Designing a minibinder for a SiaC family protein

The target is a SiaC family regulatory phosphoprotein domain-containing protein from Pseudomonadota.

Target sequence: MTDTTLPTVIVLAATSATPEVNFDFAAHRLVLKGEAYPENAAAFFRPLLQAVESWLEEIPAESAPLQLHVALSYFNSSSTKLLFEFFESLNGFAKRGKACELHWYYDADDDISEEFGQEVSLDFPALAVFLTPDLNAC

Starting minibinder sequence: QIEYLFDMSDPAVAREARRNFRELIRAMTDDQVNRLDDMLLRLFREGASAREMLAAFRQFLREEGVDGFSDEAVKLILDGMIDQFARQAR

Predicted starting complex, target first:
Amino acid sequence: MTDTTLPTVIVLAATSATPEVNFDFAAHRLVLKGEAYPENAAAFFRPLLQAVESWLEEIPAESAPLQLHVALSYFNSSSTKLLFEFFESLNGFAKRGKACELHWYYDADDDISEEFGQEVSLDFPALAVFLTPDLNAC
Amino acid sequence: QIEYLFDMSDPAVAREARRNFRELIRAMTDDQVNRLDDMLLRLFREGASAREMLAAFRQFLREEGVDGFSDEAVKLILDGMIDQFARQAR
Repeated sequence: MTDTTLPTVIVLAATSATPEVNFDFAAHRLVLKGEAYPENAAAFFRPLLQAVESWLEEIPAESAPLQLHVALSYFNSSSTKLLFEFFESLNGFAKRGKACELHWYYDADDDISEEFGQEVSLDFPALAVFLTPDLNAC
Repeated sequence: QIEYLFDMSDPAVAREARRNFRELIRAMTDDQVNRLDDMLLRLFREGASAREMLAAFRQFLREEGVDGFSDEAVKLILDGMIDQFARQAR
């Protein structure tokens, strides 16, 4: 097979303010892990979201679900806005028959993060949400 | 010491804070959310009281032309943001 124009992998190392990113499109597995308080959340997250959206446009209906795994010990308000944009976008693709899942990881004693994940499930009903009370399980 | 305007240990209060925060960030641009977050975090780290932070928050909303939020909603949002800042400081 020759070169493809679609991204196959996006890997970004964690920094002190941004999470590790491991987006493996061929495996249908996207991982955000660590802490998220970038100085410019849009500059960090929007290129990632655009890549995901481009990939979801190209794949056939009935493809295996795209799994977004989010294991963030902390995320600030601007990152929260971009996370909701991810969820809204995935929910929209799921409504169009391109199945998407959110795998939300949190510490078992973190009630705020647990409730956040529960609220996402209610607000984005076409997005299948799975809650795991172990931040390290990701 | 973390200062709150409401009892954030009450699940109903916490839920309303998250709901109002969600409506606020939908009403604002990315740049507005980023500047609000930076301003309030800076005040929090400088030891501003919740009332000082509330005054700054209200001024920000006026200057940016963001309306449609009751006084109670703004206070709830601030408490939710203070809670988030306290988690970051650990």

Every structure and outcome here comes from computing and comparing predicted complexes, and none is measured.

Problem: Does R18K+Q88V cost the starting design any binding?

Solution: Yes, predicted binding falls. In the binder's first helix, Arg18 forms salt bridges with target Glu115 and Glu119, while Lys18 keeps only the first. Near the binder's C-terminus, Val88 cannot make glutamine's hydrogen bond to target Tyr74, and binder Gln84 loses its contacts nearby. Either mutation could be responsible. The start remains the working design.

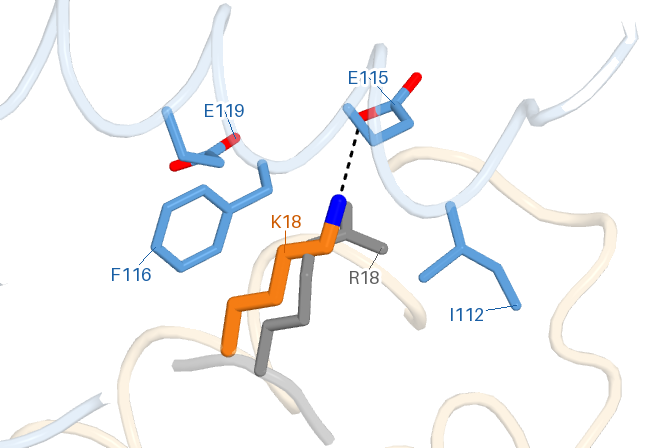
R18K near target Glu115 and Glu119, with the old side chain gray, the new one orange and target residues blue. Only one of the repeated predictions is pictured each time, with dashes for its possible hydrogen bonds; a bond that most other predictions lack is treated as absent in the text.

Problem: Is binding gained or reduced with F21M?

Solution: Neither; the prediction is about the same. Binder Phe21, in the first helix, rests against target Ser77 and Thr80, whereas methionine only grazes Ser77. New contacts elsewhere, including hydrogen bonds from binder Asp37 to the target backbone, may compensate. The mutation is not kept.

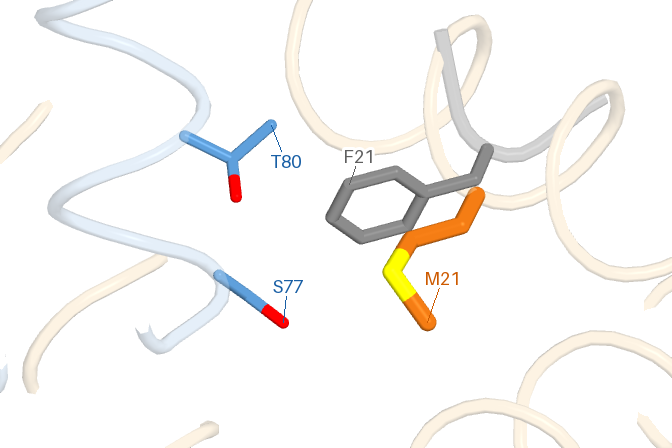
F21M beside target Ser77 and Thr80.

Problem: What would you expect N34Q+D37E to do to binding?

Solution: It is predicted to strengthen it greatly. Both side chains, in the binder's second helix, grow by one carbon. Where Asn34 hardly reaches the target, Gln34 hydrogen-bonds to its Ser78 and the backbone of its Glu39 and Ala41. Binder Asp37 contacts only target Ser77, but Glu37 lies along Asn76, Ser77 and Ser78 and bonds to both serines' backbone. The extra reach probably suits this polar patch. Both mutations enter the working design.

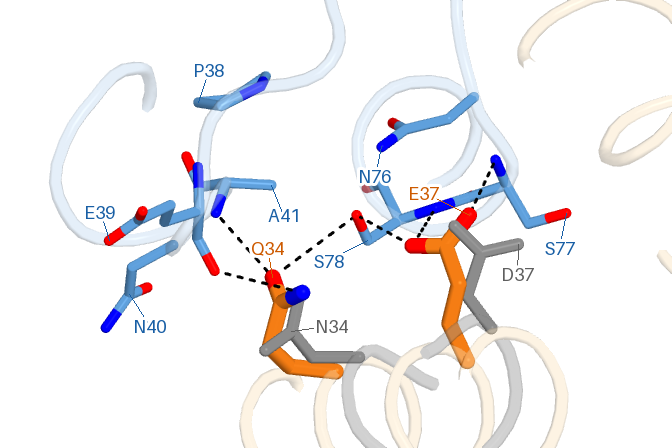
N34Q+D37E with target Glu39, Ala41, Asn76, Ser77 and Ser78.

Problem: Does Q84V+R87K cost us anything?

Solution: Yes, much of the predicted binding is lost. Gln84, in the binder's fourth helix, hydrogen-bonds with target Tyr74, Phe75 and Ser77, and the short, nonpolar valine loses all of this. Binder Lys87 trades arginine's packing against target Tyr74 for a salt bridge to Asp110. The lost bonds are the likelier cause, though this trial cannot separate the two. Neither is kept.

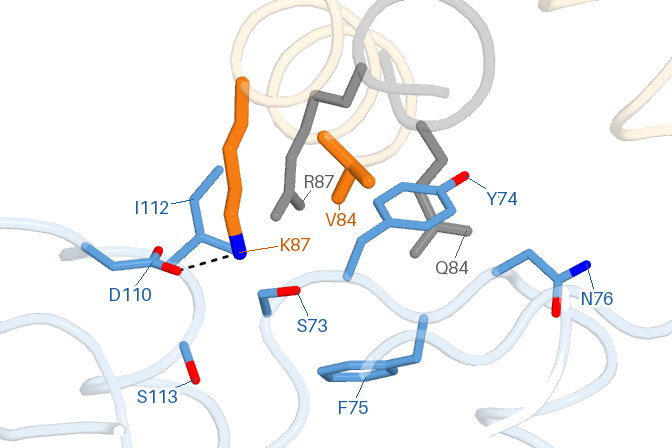
Q84V+R87K with target Tyr74, Phe75, Asp110 and Ile112.

Problem: Does binding rise or fall with R90M?

Solution: Neither; modelled binding holds about level. The binder's last residue, Arg90, only brushes target Tyr37, and methionine finds no lasting contact, so there seems little to lose. The working design keeps arginine.

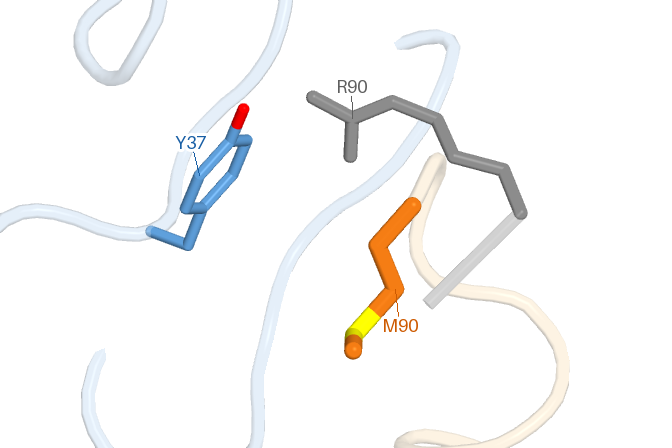
R90M near target Tyr37.

Problem: What effect, if any, would you expect from Q84F+Q88Y?

Solution: Much weaker predicted binding. Binder Phe84 lies against target Tyr74 and Phe75 but gives up glutamine's hydrogen bonds. Binder Tyr88 hydrogen-bonds to target Asp110, where Gln88 bonds to Tyr74. Aromatic packing apparently cannot replace the original polar contacts, and both mutations are dropped.

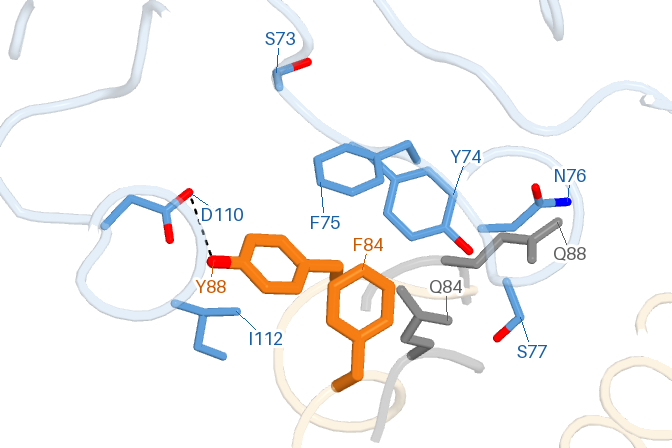
Q84F+Q88Y with target Tyr74, Phe75, Asp110 and Ile112.

Problem: Is there a cost to E37S?

Solution: Yes, computed binding weakens. Binder Ser37 scarcely meets target Ser77, and glutamate's bonds to the Ser77 and Ser78 backbone disappear. These serines begin a target helix, where exposed backbone NH groups generally welcome a carboxylate, and serine is probably too short to reach them. Glu37 stays.

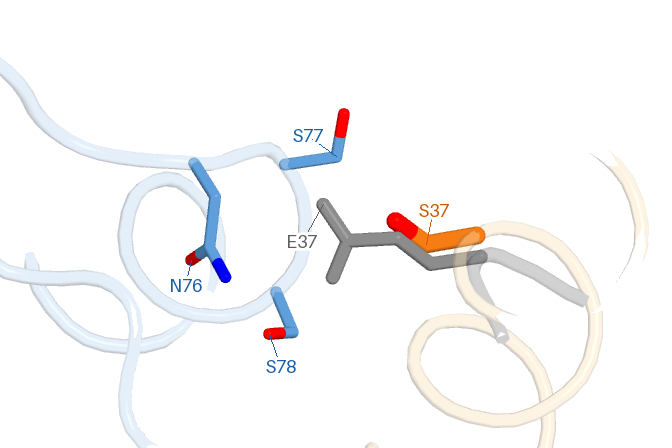
E37S beside target Asn76, Ser77 and Ser78.

Problem: Is binding gained or reduced with I25D?

Solution: Sharply reduced, in the prediction. Ile25, in the binder's first helix, nestles against target Lys81 and Phe84. The aspartate variant cannot be placed reliably on the target, so its contacts are unknown. A charge plausibly fits poorly where a hydrophobic side chain packs. Ile25 stays.

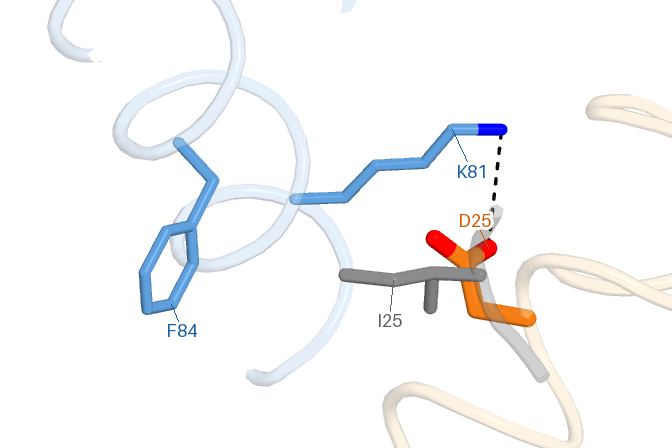
I25D with target Lys81 and Phe84.

Problem: How would you expect T29R+E37T to affect binding?

Solution: It is predicted to weaken it. Binder loop position 29 only skims target Lys81 with either side chain. Binder Thr37 still touches target Ser77 but lacks glutamate's hydrogen bonds, which, given E37S, probably explains the decline. Neither mutation is kept.

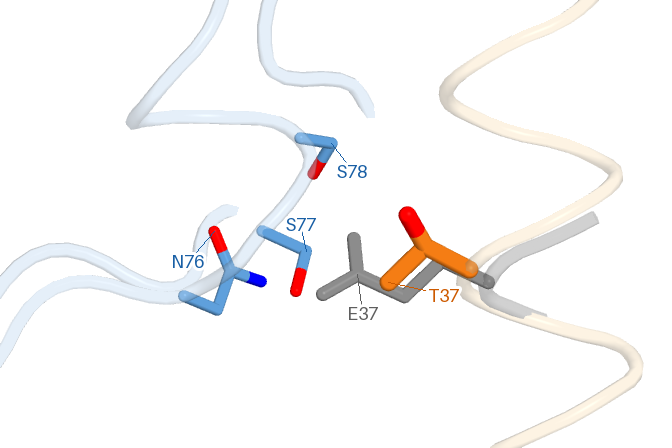
E37T beside target Asn76, Ser77 and Ser78.

Problem: Does A89P cost us any binding?

Solution: No, it brings a large predicted gain. Ala89, in the binder's tail, has no stable partner, whereas proline settles against target Glu35, Tyr37 and Tyr74. Proline rings pack well on aromatic rings, and the restricted backbone may steady the tail. That apparently outweighs binder Gln84 losing its bonds to target Ser77. Pro89 joins the working design.

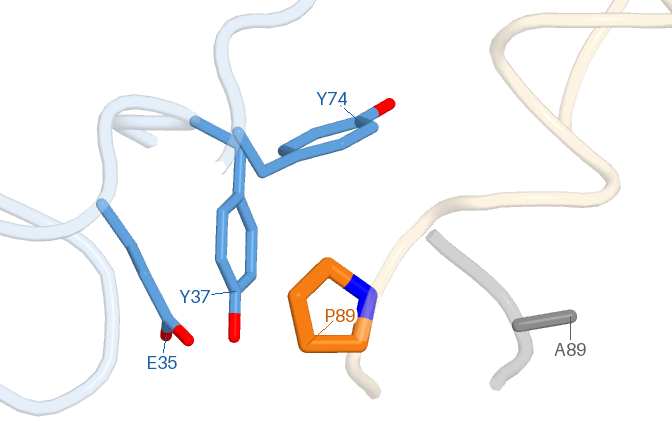
A89P with target Glu35, Tyr37 and Tyr74, the old binder laid onto the new pose.

Problem: Does R15I+R22K raise or lower binding?

Solution: Neither; predicted binding is about unchanged. In the binder's first helix, Ile15 loses arginine's salt bridge to target Glu115. Binder Lys22 retains arginine's contacts with target Phe84 and Asp123, leaves Phe124 and adds a bridge to Glu119. The changes may offset each other, and neither is carried forward.

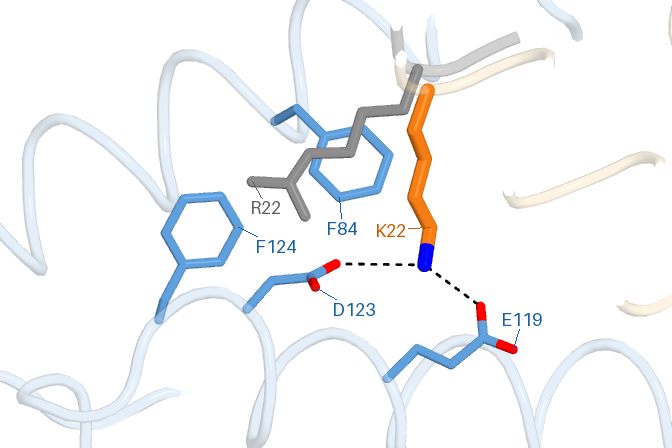
R22K among target Phe84, Glu119, Asp123 and Phe124.

Problem: What would you expect of R22E+I25G?

Solution: A steep fall in modelled binding. Binder Glu22 puts a negative charge beside target Asp123 in place of a salt bridge. Binder Gly25 loses isoleucine's packing against target Lys81 and Phe84, and the backbone of binder residues 25 and 28 no longer bonds to that lysine. Both mutations plausibly hurt, and both are dropped.

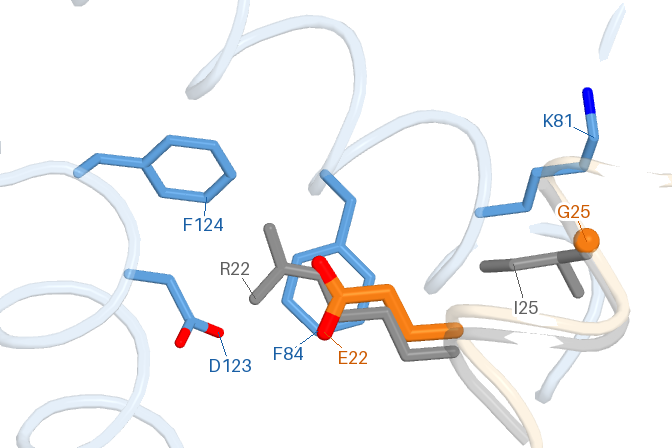
R22E+I25G with target Lys81, Phe84, Asp123 and Phe124.

Problem: Does F85Y cost anything?

Solution: Yes, predicted binding drops. Either ring at this position in the binder's fourth helix makes only glancing contact with target Tyr74, and some contacts appear elsewhere, so the contacts do not explain the result. Phe85 stays.

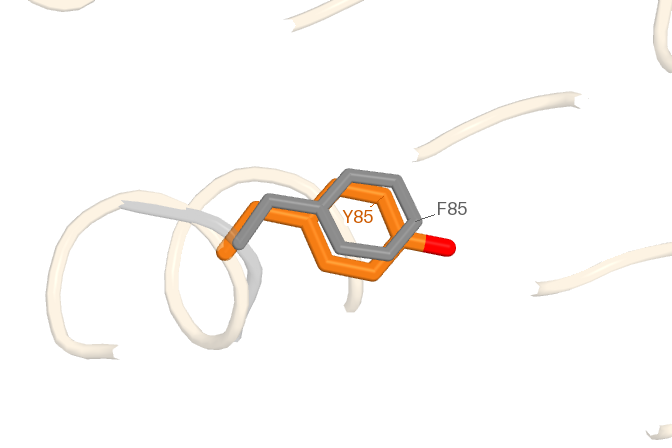
F85Y, with no target residue close enough to be drawn.

Problem: Is binding gained or reduced with R15Y+R22V?

Solution: Neither; computed binding is much the same. The binder gives up these arginines' salt bridges to target Glu115 and Asp123, while its Tyr15 leans on target Glu119 and its Val22 still meets target Phe84. Binder Arg19 now bridges to target Glu119 and Asp123, perhaps filling in. The working design is unchanged.

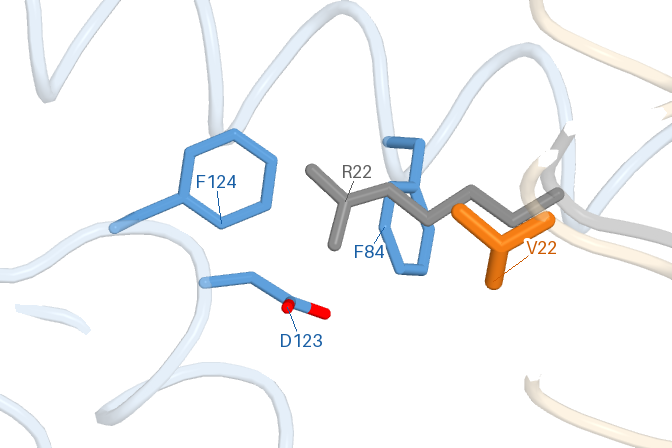
R22V near target Phe84, Asp123 and Phe124.

Problem: What, if anything, should M28D+Q84F do to binding?

Solution: It is predicted to weaken it severely. In the binder's loop, Asp28 keeps methionine's backbone bond to target Lys81 and adds a salt bridge. Binder Phe84, however, loses the hydrogen bonds to target Tyr74 and Phe75. The binder also shifts, breaking salt bridges to target Glu115 and Glu119. Earlier trials suggest position 84 as the cause, without isolating it. Neither mutation is kept.

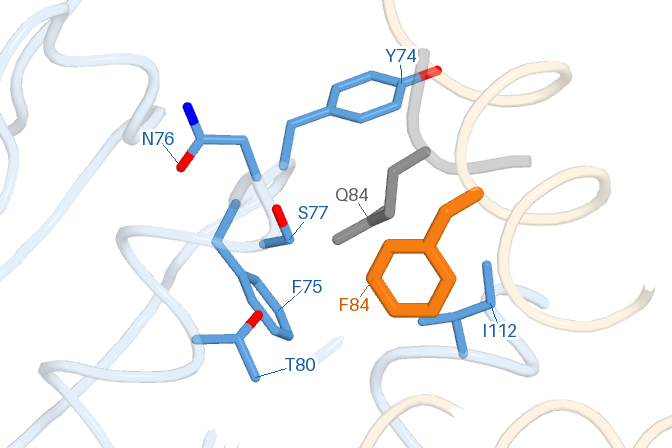
Q84F with target Tyr74, Phe75, Ser77 and Thr80.

Problem: Does F21L cost us any binding?

Solution: No, predicted binding improves. Binder Leu21 gives up phenylalanine's packing and only grazes target Ser77. Nearby, binder Arg18 now meets target Ile112, and binder Arg22 moves from target Asp123 to Glu115 and Phe116. Leucine may let the helix settle differently, but methionine also loses this packing in an earlier design with no gain, so the explanation is incomplete. Leu21 is kept.

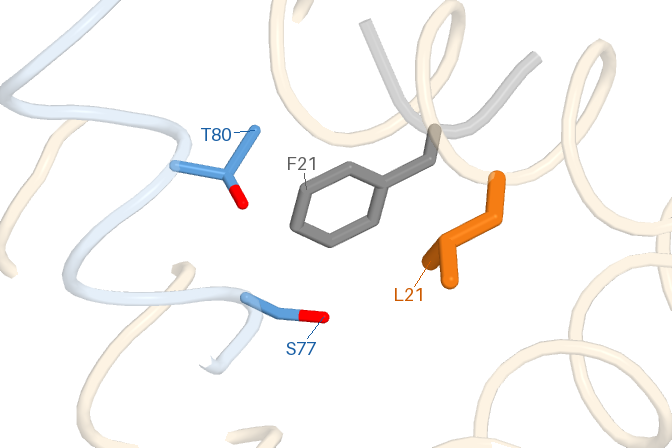
F21L beside target Ser77 and Thr80.

The best design of the series carries F21L+N34Q+D37E+A89P. Its interface is modelled with confidence, and its predicted binding is far better than the start's.

Final sequence: QIEYLFDMSDPAVAREARRNLRELIRAMTDDQVQRLEDMLLRLFREGASAREMLAAFRQFLREEGVDGFSDEAVKLILDGMIDQFARQPR

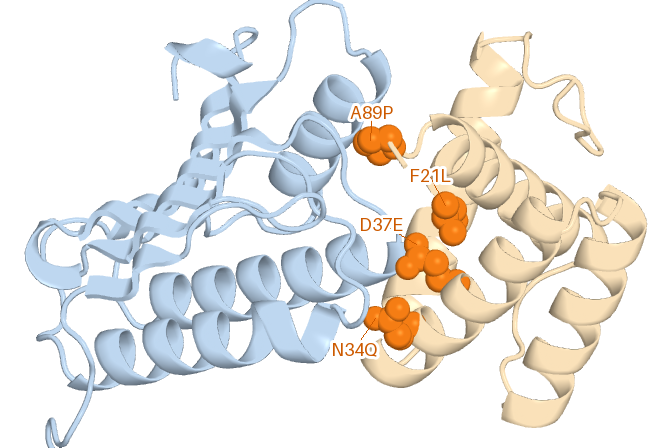
The final complex, with the target pale blue, the binder pale orange and side chains that differ from the start as orange spheres.

The predictions favor long polar side chains that reach the target's backbone: binder Gln34 for target Glu39 and Ala41, binder Glu37 for target Ser77 and Ser78, and binder Gln84 for the target stretch from Tyr74 to Ser77. The evidence for both glutamines comes only from paired mutations. They also favor nonpolar packing, with binder Ile25 on target Lys81 and Phe84, and binder Pro89 on target Tyr37 and Tyr74. Leucine is preferred at binder position 21. Positive charge along the binder's first helix suits target Glu115, Glu119 and Asp123, although its exact placement appears partly flexible.

The predictions disfavor short side chains at binder position 37, aspartate at 25 and tyrosine at 85. Paired trials also argue against valine or phenylalanine at 84, against glutamate at 22 with glycine at 25, and against lysine at 18 with valine at 88.